# Changing an antibody Fv against an Lrp/AsnC domain

The target is an Lrp/AsnC ligand binding domain-containing protein from Thiothrix sp.

Target sequence (residues cited without a chain prefix): MNCVFVQLRCKPGTTYAVADEIYERDIVSELYSTSGEFDLLLKIYIPHDEDIGKFLNERILDIPNIKRSLTTLTFKAF

Starting Fv (heavy chain HC and light chain LC, each numbered sequentially): VH: EVQLVESGGGLVQPGGSLRLSCAASGFTFSSYNMSWVRQAPGKGLEWVSVINRDGGTSYADSVKGRFTISRHNSKNTLYLQMNSLRAEDTAVYYCARGGVRFDVWGQGTTVTVSS VL: DIVMTQSPSFLSASVGDRVTITCRASQGLYFFELAWYQQKPGKAPKLLIYATFLLASGVPSRFSGSGSGTEFTLTISSLQPEDFATYYCQQRRFLSRTTFGQGTKLEIK

Folding the sequences together gives this model.
């Protein structure tokens, strides 16, 4: 499994509805609300045989009311 | 109109098998996770199983190895194959739209496991 | 699994009363991990509140939810005759199988 972090900026007033949809899709291991430039932080495990970009576009980034996203790939946990 | 209609409940002896069906209409079935939730007589709600829109499945410990959830997307139908039934499986079985937020429910089908 | 404990298990109240039902989780939950359902006798459950405080479609504004961490509440500001039912909280934490509280039966006093 590849560990990937995704930060989401949501349309004003929609963060909770976006978070609820992410949870309904059952694809994140952790989900946080955050301050600053982004509203949500997602921790996602993606199978090694999946294309990370395609996985995210099909499972997360098609959710309504996402204004922008930032994906951070990880290499090693310490 | 969004609808879920369960069928296939009935009286069965312990150790027997039964297959429940849930017909879905009024929404794009293949886009949703689907669940079974049961309620024993006079008791609360117990989640039984989920099948994700991509086919991943999960089961409550009480049914794991005995029940199999499946879906047929072109027929808009959710299934629950129940094997090795026990008296404690006696309940109303609800089909629910969702994996963790159940926003549409069927009216339920009753399964009675009794000698 | 996360154990959900509701209090009280039953509650007797009059039309017009303000009612609060409490749900406690064995582990802390984020706001989007908690939902409430209403079930009338002989009927299927109905989603009432999700994400701790968002009203489901068609739910009257007299219903509200609040809470954080391990303790969550459902409040009915002025009971109506149709509100007498059993209420269930639900946790839906990722990687934990979803579980329900044991229910709170709300009866006419």
């Amino acid at each position: 499994m590849n560990c990937v972090f995704v930060q989401l900026r949501c349309k004003p007033g929609t963060t909770y509805a976006v978070a609820d949809e992410i949870y309904e899709r059952d694809i994140v291991s952790e989900l946080y609300s955050t301050s600053g430039e982004f509203d949500l932080l997602l921790k996602i495990y993606i199978p090694h045989d999946e294309d990370i970009g395609k996985f995210l576009n099909e499972r997360i980034l098609d959710i309504p009311n996402i204004k922008r996203s930032l994906t951070t790939l990880t290499f090693k946990a310490f | 109109e969004v609808q879920l209609v369960e069928s296939g409940g009935g009286l069965v002896q312990p150790g027997g098998s039964l297959r429940l069906s849930c017909a879905a209409s009024g929404f794009t079935f293949s886009s949703y996770n689907m669940s079974w939730v049961r309620q024993a007589p006079g008791k609360g709600l117990e989640w039984v199983s989920v099948i994700n829109r991509d086919g991943g499945t999960s089961y409550a410990d009480s049914v794991k190895g005995r029940f199999t959830i499946s879906r047929h997307n072109s027929k808009n139908t959710l299934y629950l194959q129940m094997n090795s039934l026990r008296a404690e499986d006696t309940a109303v079985y609800y089909c629910a739209r969702g994996g963790v937020r159940f926003d549409v429910w069927g009216q339920g089908t009753t399964v009675t496991v009794s000698s | 699994d996360i154990v959900m404990t509701q209090s009280p298990s039953f509650l007797s109240a009059s039309v017009g009363d303000r009612v609060t039902i409490t749900c406690r989780a064995s582990q802390g939950l984020y706001f989007f991990e908690l939902a409430w359902y209403q079930q009338k006798p002989g009927k299927a459950p109905k989603l009432l509140i999700y994400a701790t405080f968002l009203l489901a479609s068609g739910v009257p504004s007299r219903f509200s939810g609040s809470g954080s961490g391990t303790e969550f509440t459902l409040t009915i500001s002025s009971l109506q005759p149709e509100d007498f039912a059993t209420y269930y909280c639900q946790q839906r934490r990722f990687l934990s199988r979803t579980t329900f509280g044991q229910g709170t039966k709300l009866e006419i006093k």

All structures and effects here come from computation, not from experiment.

## HC G98R

Q: HC G98 lies in CDR-H3 of the starting design, our reference, which has no reliably modelled binding position. How should this mutant rank in predicted binding?

A: Below the reference. The arginine mutant cannot be placed reliably either, so contacts offer no explanation.

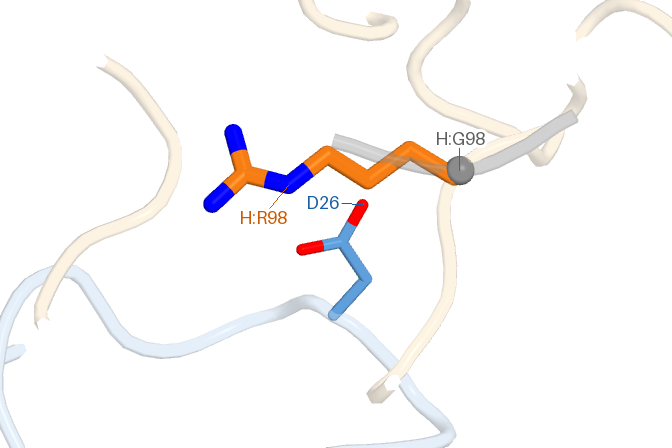
HC G98R near target D26, with the old binder laid onto the new pose, the old side chain gray, the new one orange and target residues blue. In every panel, a dashed line is a polar contact in that particular model; the text goes by what most predictions agree on, which may be fewer bonds.

## HC G56R + HC G99A

Q: Consider these glycines in CDR-H2 and CDR-H3, neither with established contacts. Does replacing them raise, lower or preserve predicted binding?

A: It raises it, and the mutant becomes the reference. A credible complex appears, with HC R56 hydrogen-bonding to the target's D26 backbone and the HC A99 backbone to E24. Arginine's reach and alanine's lower flexibility may both help.

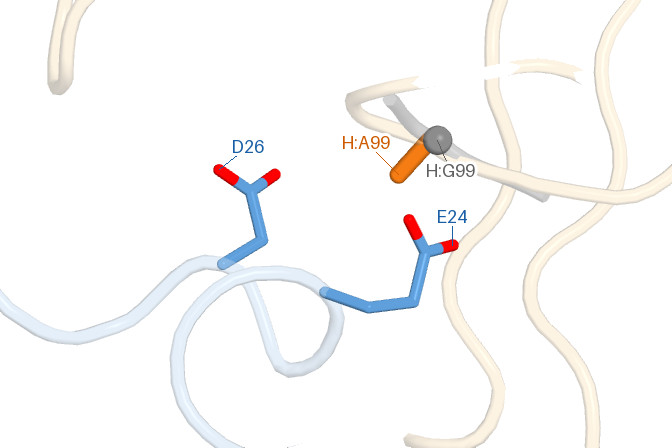
HC G99A with target E24 and D26.

## HC R56E + LC F32Y + LC F94R

Q: HC R56 bonds to the D26 backbone. LC F32 in CDR-L1 rests against A19, Y23 and L31, and LC F94 in CDR-L3 against D26 through S29. Are these changes predicted to be favourable?

A: No, unfavourable. LC R94 pairs with D26 and contacts Y23, but HC E56 has no lasting contact and LC Y32 keeps only Y23. Losing heavy-chain bonds to E24 and D26 may outweigh the new pairing.

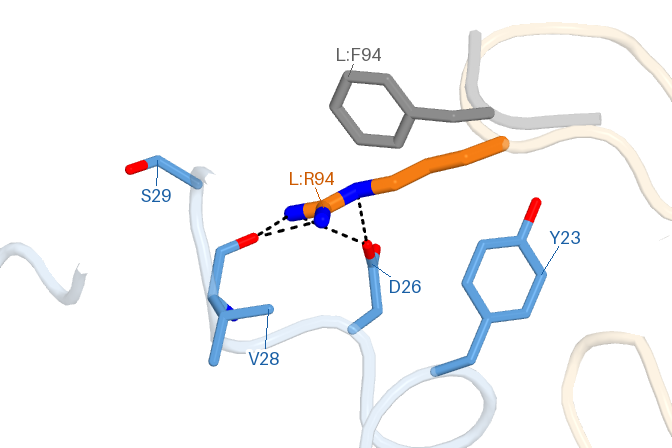
LC F94R with target Y23, D26, V28 and S29, the old binder laid onto the new pose.

## LC F32I

Q: LC F32 lies against target A19, Y23 and L31. Is isoleucine expected to let the binder engage more strongly?

A: Yes, much more strongly, and this becomes the reference. LC I32 keeps only Y23, while LC F94 gains Y23 and L31, and LC L95 takes over I27. The smaller hydrophobic side chain probably gives CDR-L3 room to settle.

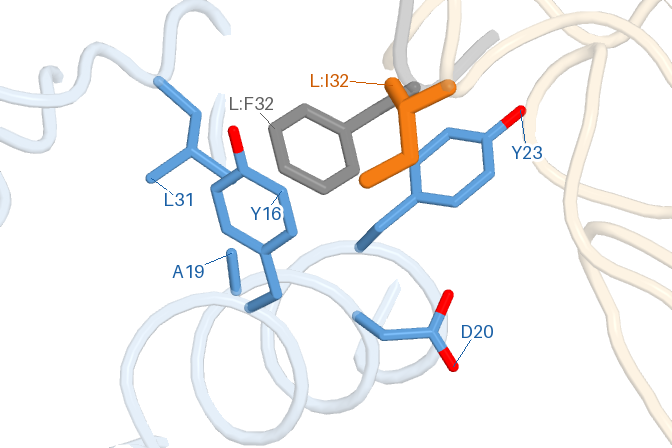
LC F32I with target Y16, A19, D20, Y23 and L31.

## HC G98K + LC Y30E + LC F94D

Q: HC G98 grazes E24, LC Y30 in CDR-L1 grazes target Y32, and LC F94 covers Y23, V28, S29 and L31. Claim: mutant and reference are predicted to bind about equally. True or false?

A: False; the mutant is far worse and has no dependable docking position. A carboxylate on the largely hydrophobic patch under LC 94 is a plausible cause, though all three changes add charge.

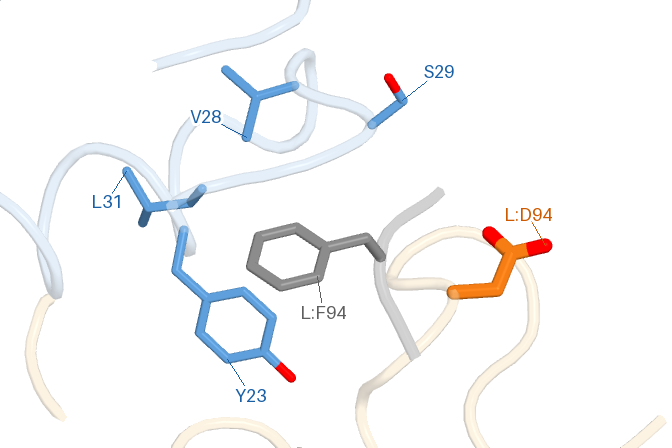
LC F94D with target Y23, V28, S29 and L31, the mutant laid onto the earlier pose.

## HC N33Y + HC A99N

Q: HC N33 in CDR-H1 hydrogen-bonds to E24's side chain and backbone. HC A99 bonds to E24 through its backbone and touches D26. Where should the mutant rank in predicted binding?

A: Far below the reference. HC N99 adds a bond to E24, but HC Y33 turns to R25, and CDR-H2 loses links to R25, D26 and D62. The larger side chains may displace that loop.

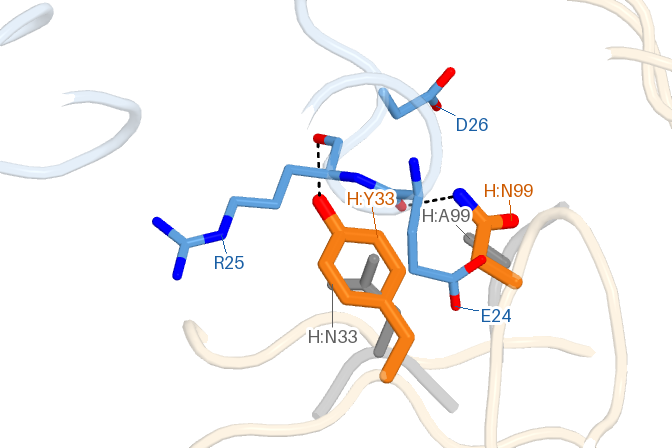
HC N33Y + HC A99N with target E24, R25 and D26.

## HC N52W + LC F94L

Q: HC N52 in CDR-H2 hydrogen-bonds to D26, and LC F94 covers Y23, V28, S29 and L31. Does this pair raise, lower or preserve modelled binding?

A: It raises it, giving a new reference. HC W52 lies against R25 and D26 and bonds to the E24 and R25 backbone, while LC L94 contacts Y23 and E30. Tryptophan's broad ring and NH donor seem suited to the end of this helix, but either change could be responsible.

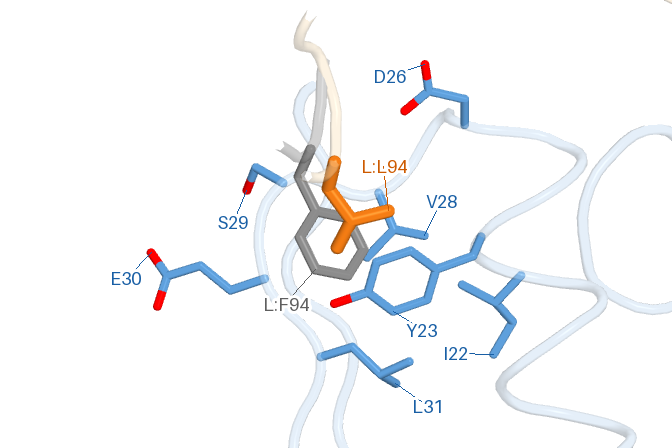
LC F94L with target Y23, D26 and V28 through L31.

## LC F53L + LC L94I

Q: LC F53 in CDR-L2 brushes Y16, and LC L94 contacts Y23 and E30. Could you say whether these changes favour predicted binding?

A: No, they are unfavourable. LC L53 loses Y16, and LC I94 trades E30 for V28 and S29. Isoleucine's branching near the backbone may shift the fit, as LC L95 and HC R56 both lose I27.

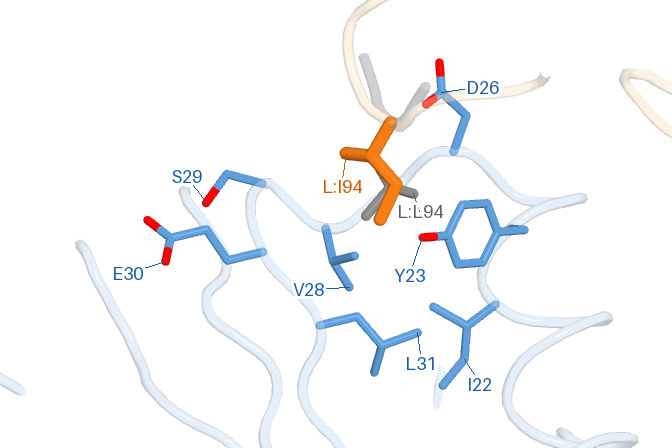
LC L94I with target Y23, D26 and V28 through L31.

## HC R56G + LC I32F + LC L94F

Q: HC R56 bonds to the R25 and D26 backbone and touches I27. LC I32 contacts A19 and Y23, and LC L94 contacts Y23 and E30. Will restoring the starting residues strengthen predicted binding?

A: No, it weakens it greatly, and the complex becomes uncertain. HC W52 and HC A99 apparently cannot compensate. The loss fits the earlier benefit of LC I32, although all three reversions may contribute.

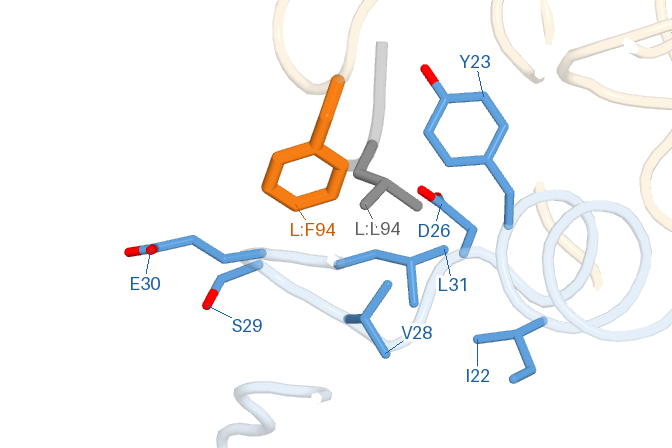
LC L94F with target Y23, D26 and V28 through L31.

## HC N33L + HC D54N + LC R92D

Q: HC N33 bonds to E24, and HC D54 in CDR-H2 skims I27 and R59. LC R92 in CDR-L3 forms a salt bridge with D20 and leans on Y23. Claim: predicted binding stays about equal. True or false?

A: False; it is far worse, with no trustworthy binding position. Leucine's side chain cannot hydrogen-bond, and aspartate would repel D20, so either could be to blame.

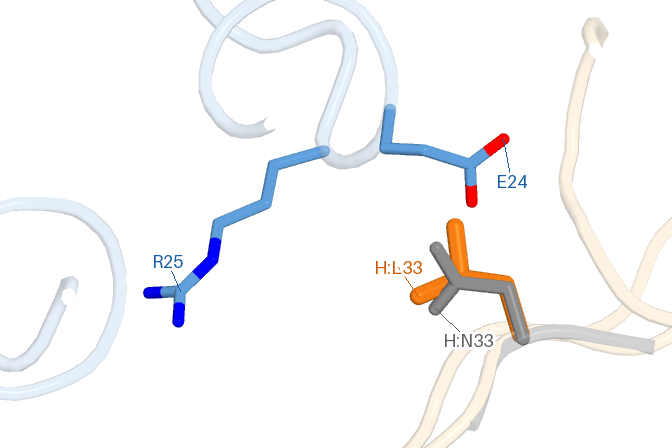
HC N33L with target E24 and R25, the mutant laid onto the earlier pose.

## HC R56E + LC S96I

Q: HC R56 holds the R25 and D26 backbone and touches I27, close to the like-charged R59. LC S96 in CDR-L3 grazes D26. How should the mutant rank in predicted binding?

A: Far below the reference. Neither new residue keeps a stable contact, and HC W52 loses its bond to E24. Glutamate cannot donate to backbone carbonyls, which probably matters more than relieving repulsion from R59.

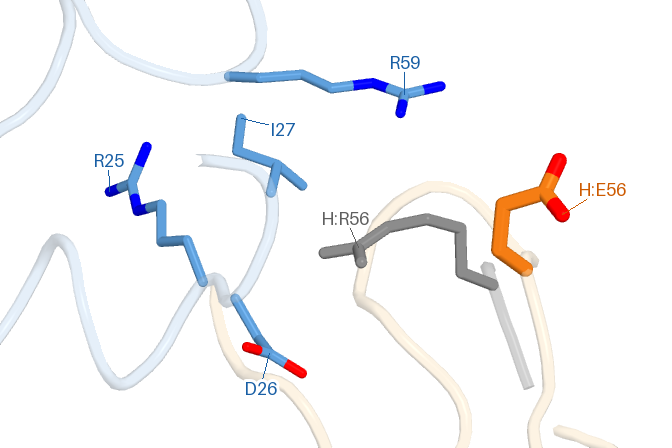
HC R56E with target R25, D26, I27 and R59.

## LC F31W + LC R92V

Q: Consider LC F31 in CDR-L1, against Y16, and LC R92, against D20 and Y23. Do these changes raise, lower or preserve predicted binding?

A: They lower it. LC W31 keeps Y16 and more of the light chain gathers there, but LC V92 only brushes Y23. The extra packing seems not to repay the lost D20 salt bridge and heavy-chain bonds to E24.

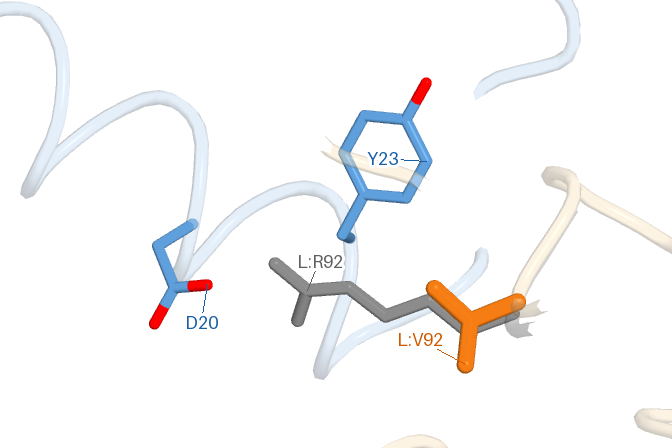
LC R92V with target D20 and Y23.

## HC V100I + LC Y30L

Q: HC V100 in CDR-H3 touches E24 and bonds to it through the backbone. LC Y30 skims target Y23 and Y32. Is this pair predicted to be favourable?

A: No, strongly unfavourable. HC I100 keeps E24 and adds Y23, while LC L30 grazes only Y23. HC W52, HC R56 and HC A99 all lose contacts, so added bulk beside E24 may unseat the heavy chain.

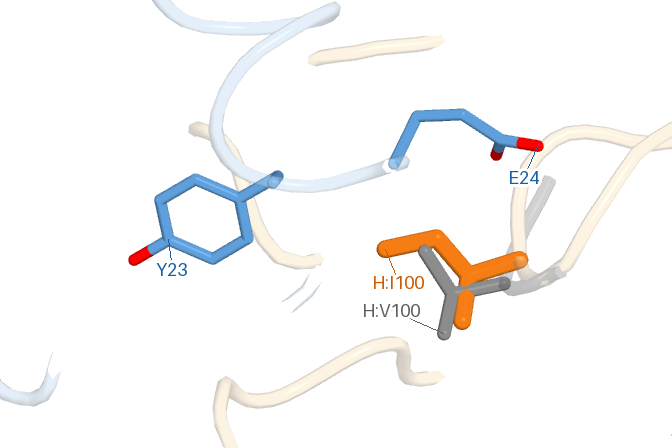
HC V100I with target Y23 and E24.

## HC G98H

Q: HC G98 makes only glancing contact with E24. Will histidine let the binder engage more strongly in the model?

A: No, much less strongly. HC H98 presses against E24, but HC A99, HC V100 and HC R101 each lose an interaction with it. Since mutants with arginine or lysine here also rank lower, CDR-H3 probably needs glycine's small size or flexibility.

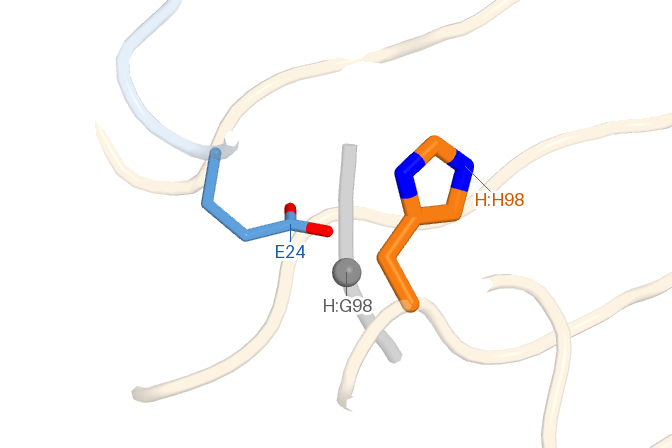
HC G98H with target E24.

## HC R53T + LC L95Y

Q: HC R53 in CDR-H2 pairs with D62, near the like-charged R25. LC L95 in CDR-L3 spans D26 through S29, with a backbone bond to D26. Claim: predicted binding is about equal. True or false?

A: False; the mutant is worse. HC T53 makes no lasting contact, and LC Y95 keeps only V28 and S29. The lost salt bridge and the looser hold on the target loop may both count.

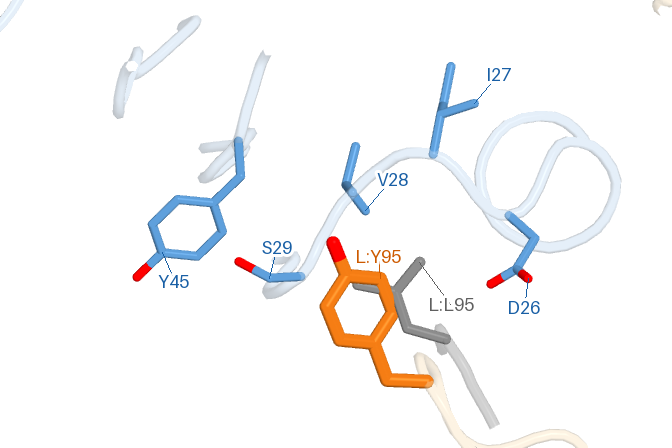
LC L95Y with target D26 through S29 and Y45.

## LC F31W + LC R92I + LC L94I

Q: LC F31 touches Y16, LC R92 holds D20 and Y23, and LC L94 contacts Y23 and E30. Where should this mutant rank in predicted binding?

A: Far below the reference. LC W31 keeps Y16, LC I92 keeps Y23, and LC I94 exchanges E30 for V28 and S29. The D20 salt bridge disappears again, suggesting that packing cannot replace it, though each position has also been changed in another lower-ranked mutant.

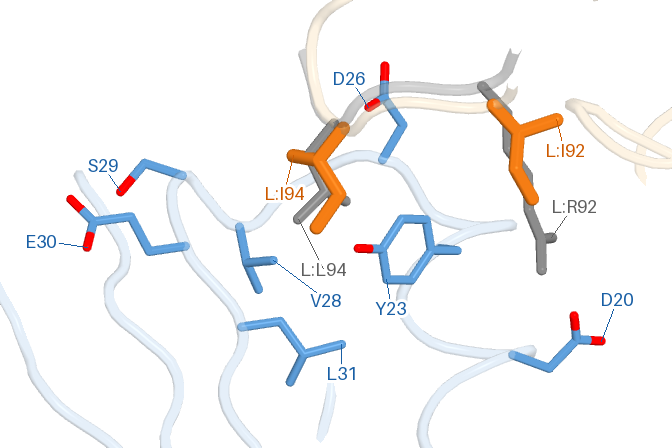
LC R92I + LC L94I with target D20, Y23, D26 and V28 through L31.

## HC R53K + HC V100S + LC Y50L

Q: HC R53 pairs with D62, HC V100 touches E24 and bonds to it through the backbone, and framework residue LC Y50 grazes D20. Do these changes raise, lower or preserve predicted binding?

A: They raise it, and the mutant becomes the reference. HC K53 pairs with E21 instead, HC S100 adds a side-chain bond to E24, and LC L50 brushes Y16. LC R92 gains a salt bridge with E24. Better polar pairing along the acidic helix probably helps, though no change is tested alone.

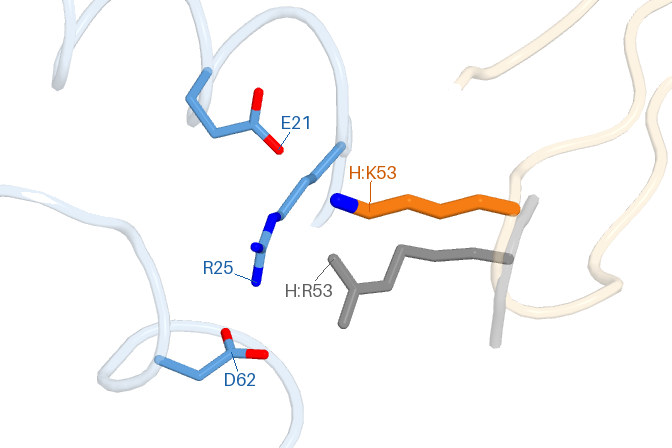
HC R53K with target E21, R25 and D62.

## What the predictions favor

The best design carries HC N52W + HC R53K + HC G56R + HC G99A + HC V100S + LC F32I + LC Y50L + LC F94L. It has a confidently modelled interface and is predicted to bind far better than the start.

Final sequence: VH: EVQLVESGGGLVQPGGSLRLSCAASGFTFSSYNMSWVRQAPGKGLEWVSVIWKDGRTSYADSVKGRFTISRHNSKNTLYLQMNSLRAEDTAVYYCARGASRFDVWGQGTTVTVSS VL: DIVMTQSPSFLSASVGDRVTITCRASQGLYFIELAWYQQKPGKAPKLLILATFLLASGVPSRFSGSGSGTEFTLTISSLQPEDFATYYCQQRRLLSRTTFGQGTKLEIK

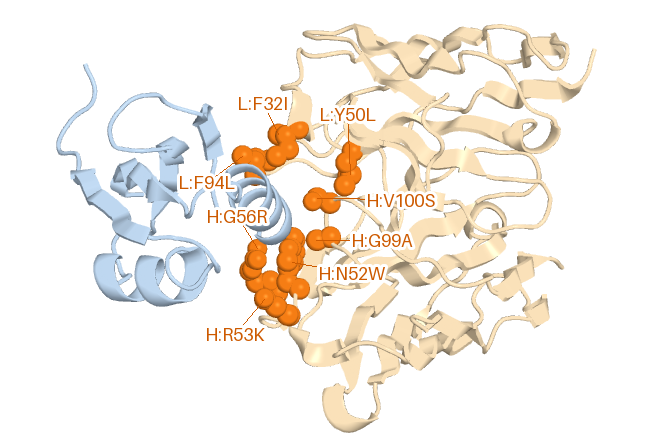
The final complex, with the target pale blue, the binder pale orange and side chains that differ from the start as orange spheres.

The predictions favor positive charges and hydrogen-bond donors facing the target's acidic helix. LC R92 and HC R101 pair with D20 and E24, and HC K53 with E21. E24 is the hub, also held by the small polar HC N33 and HC S100 and by the CDR-H3 backbone.

Where the helix ends, at R25 through I27, they favor large side chains that both pack and donate to the backbone, as HC W52 and HC R56 do. Y16, A19, Y23 and the stretch from I27 to E30 suit medium-sized aliphatic residues: isoleucine at LC 32 and leucine at LC 94 and LC 95.

The clearest things to avoid are a large side chain at HC 98 and phenylalanine in place of LC I32. Evidence from combined changes also argues against glutamate at HC 56, charge or isoleucine at LC 94, added bulk at HC 33, HC 99 or HC 100, and giving up LC R92.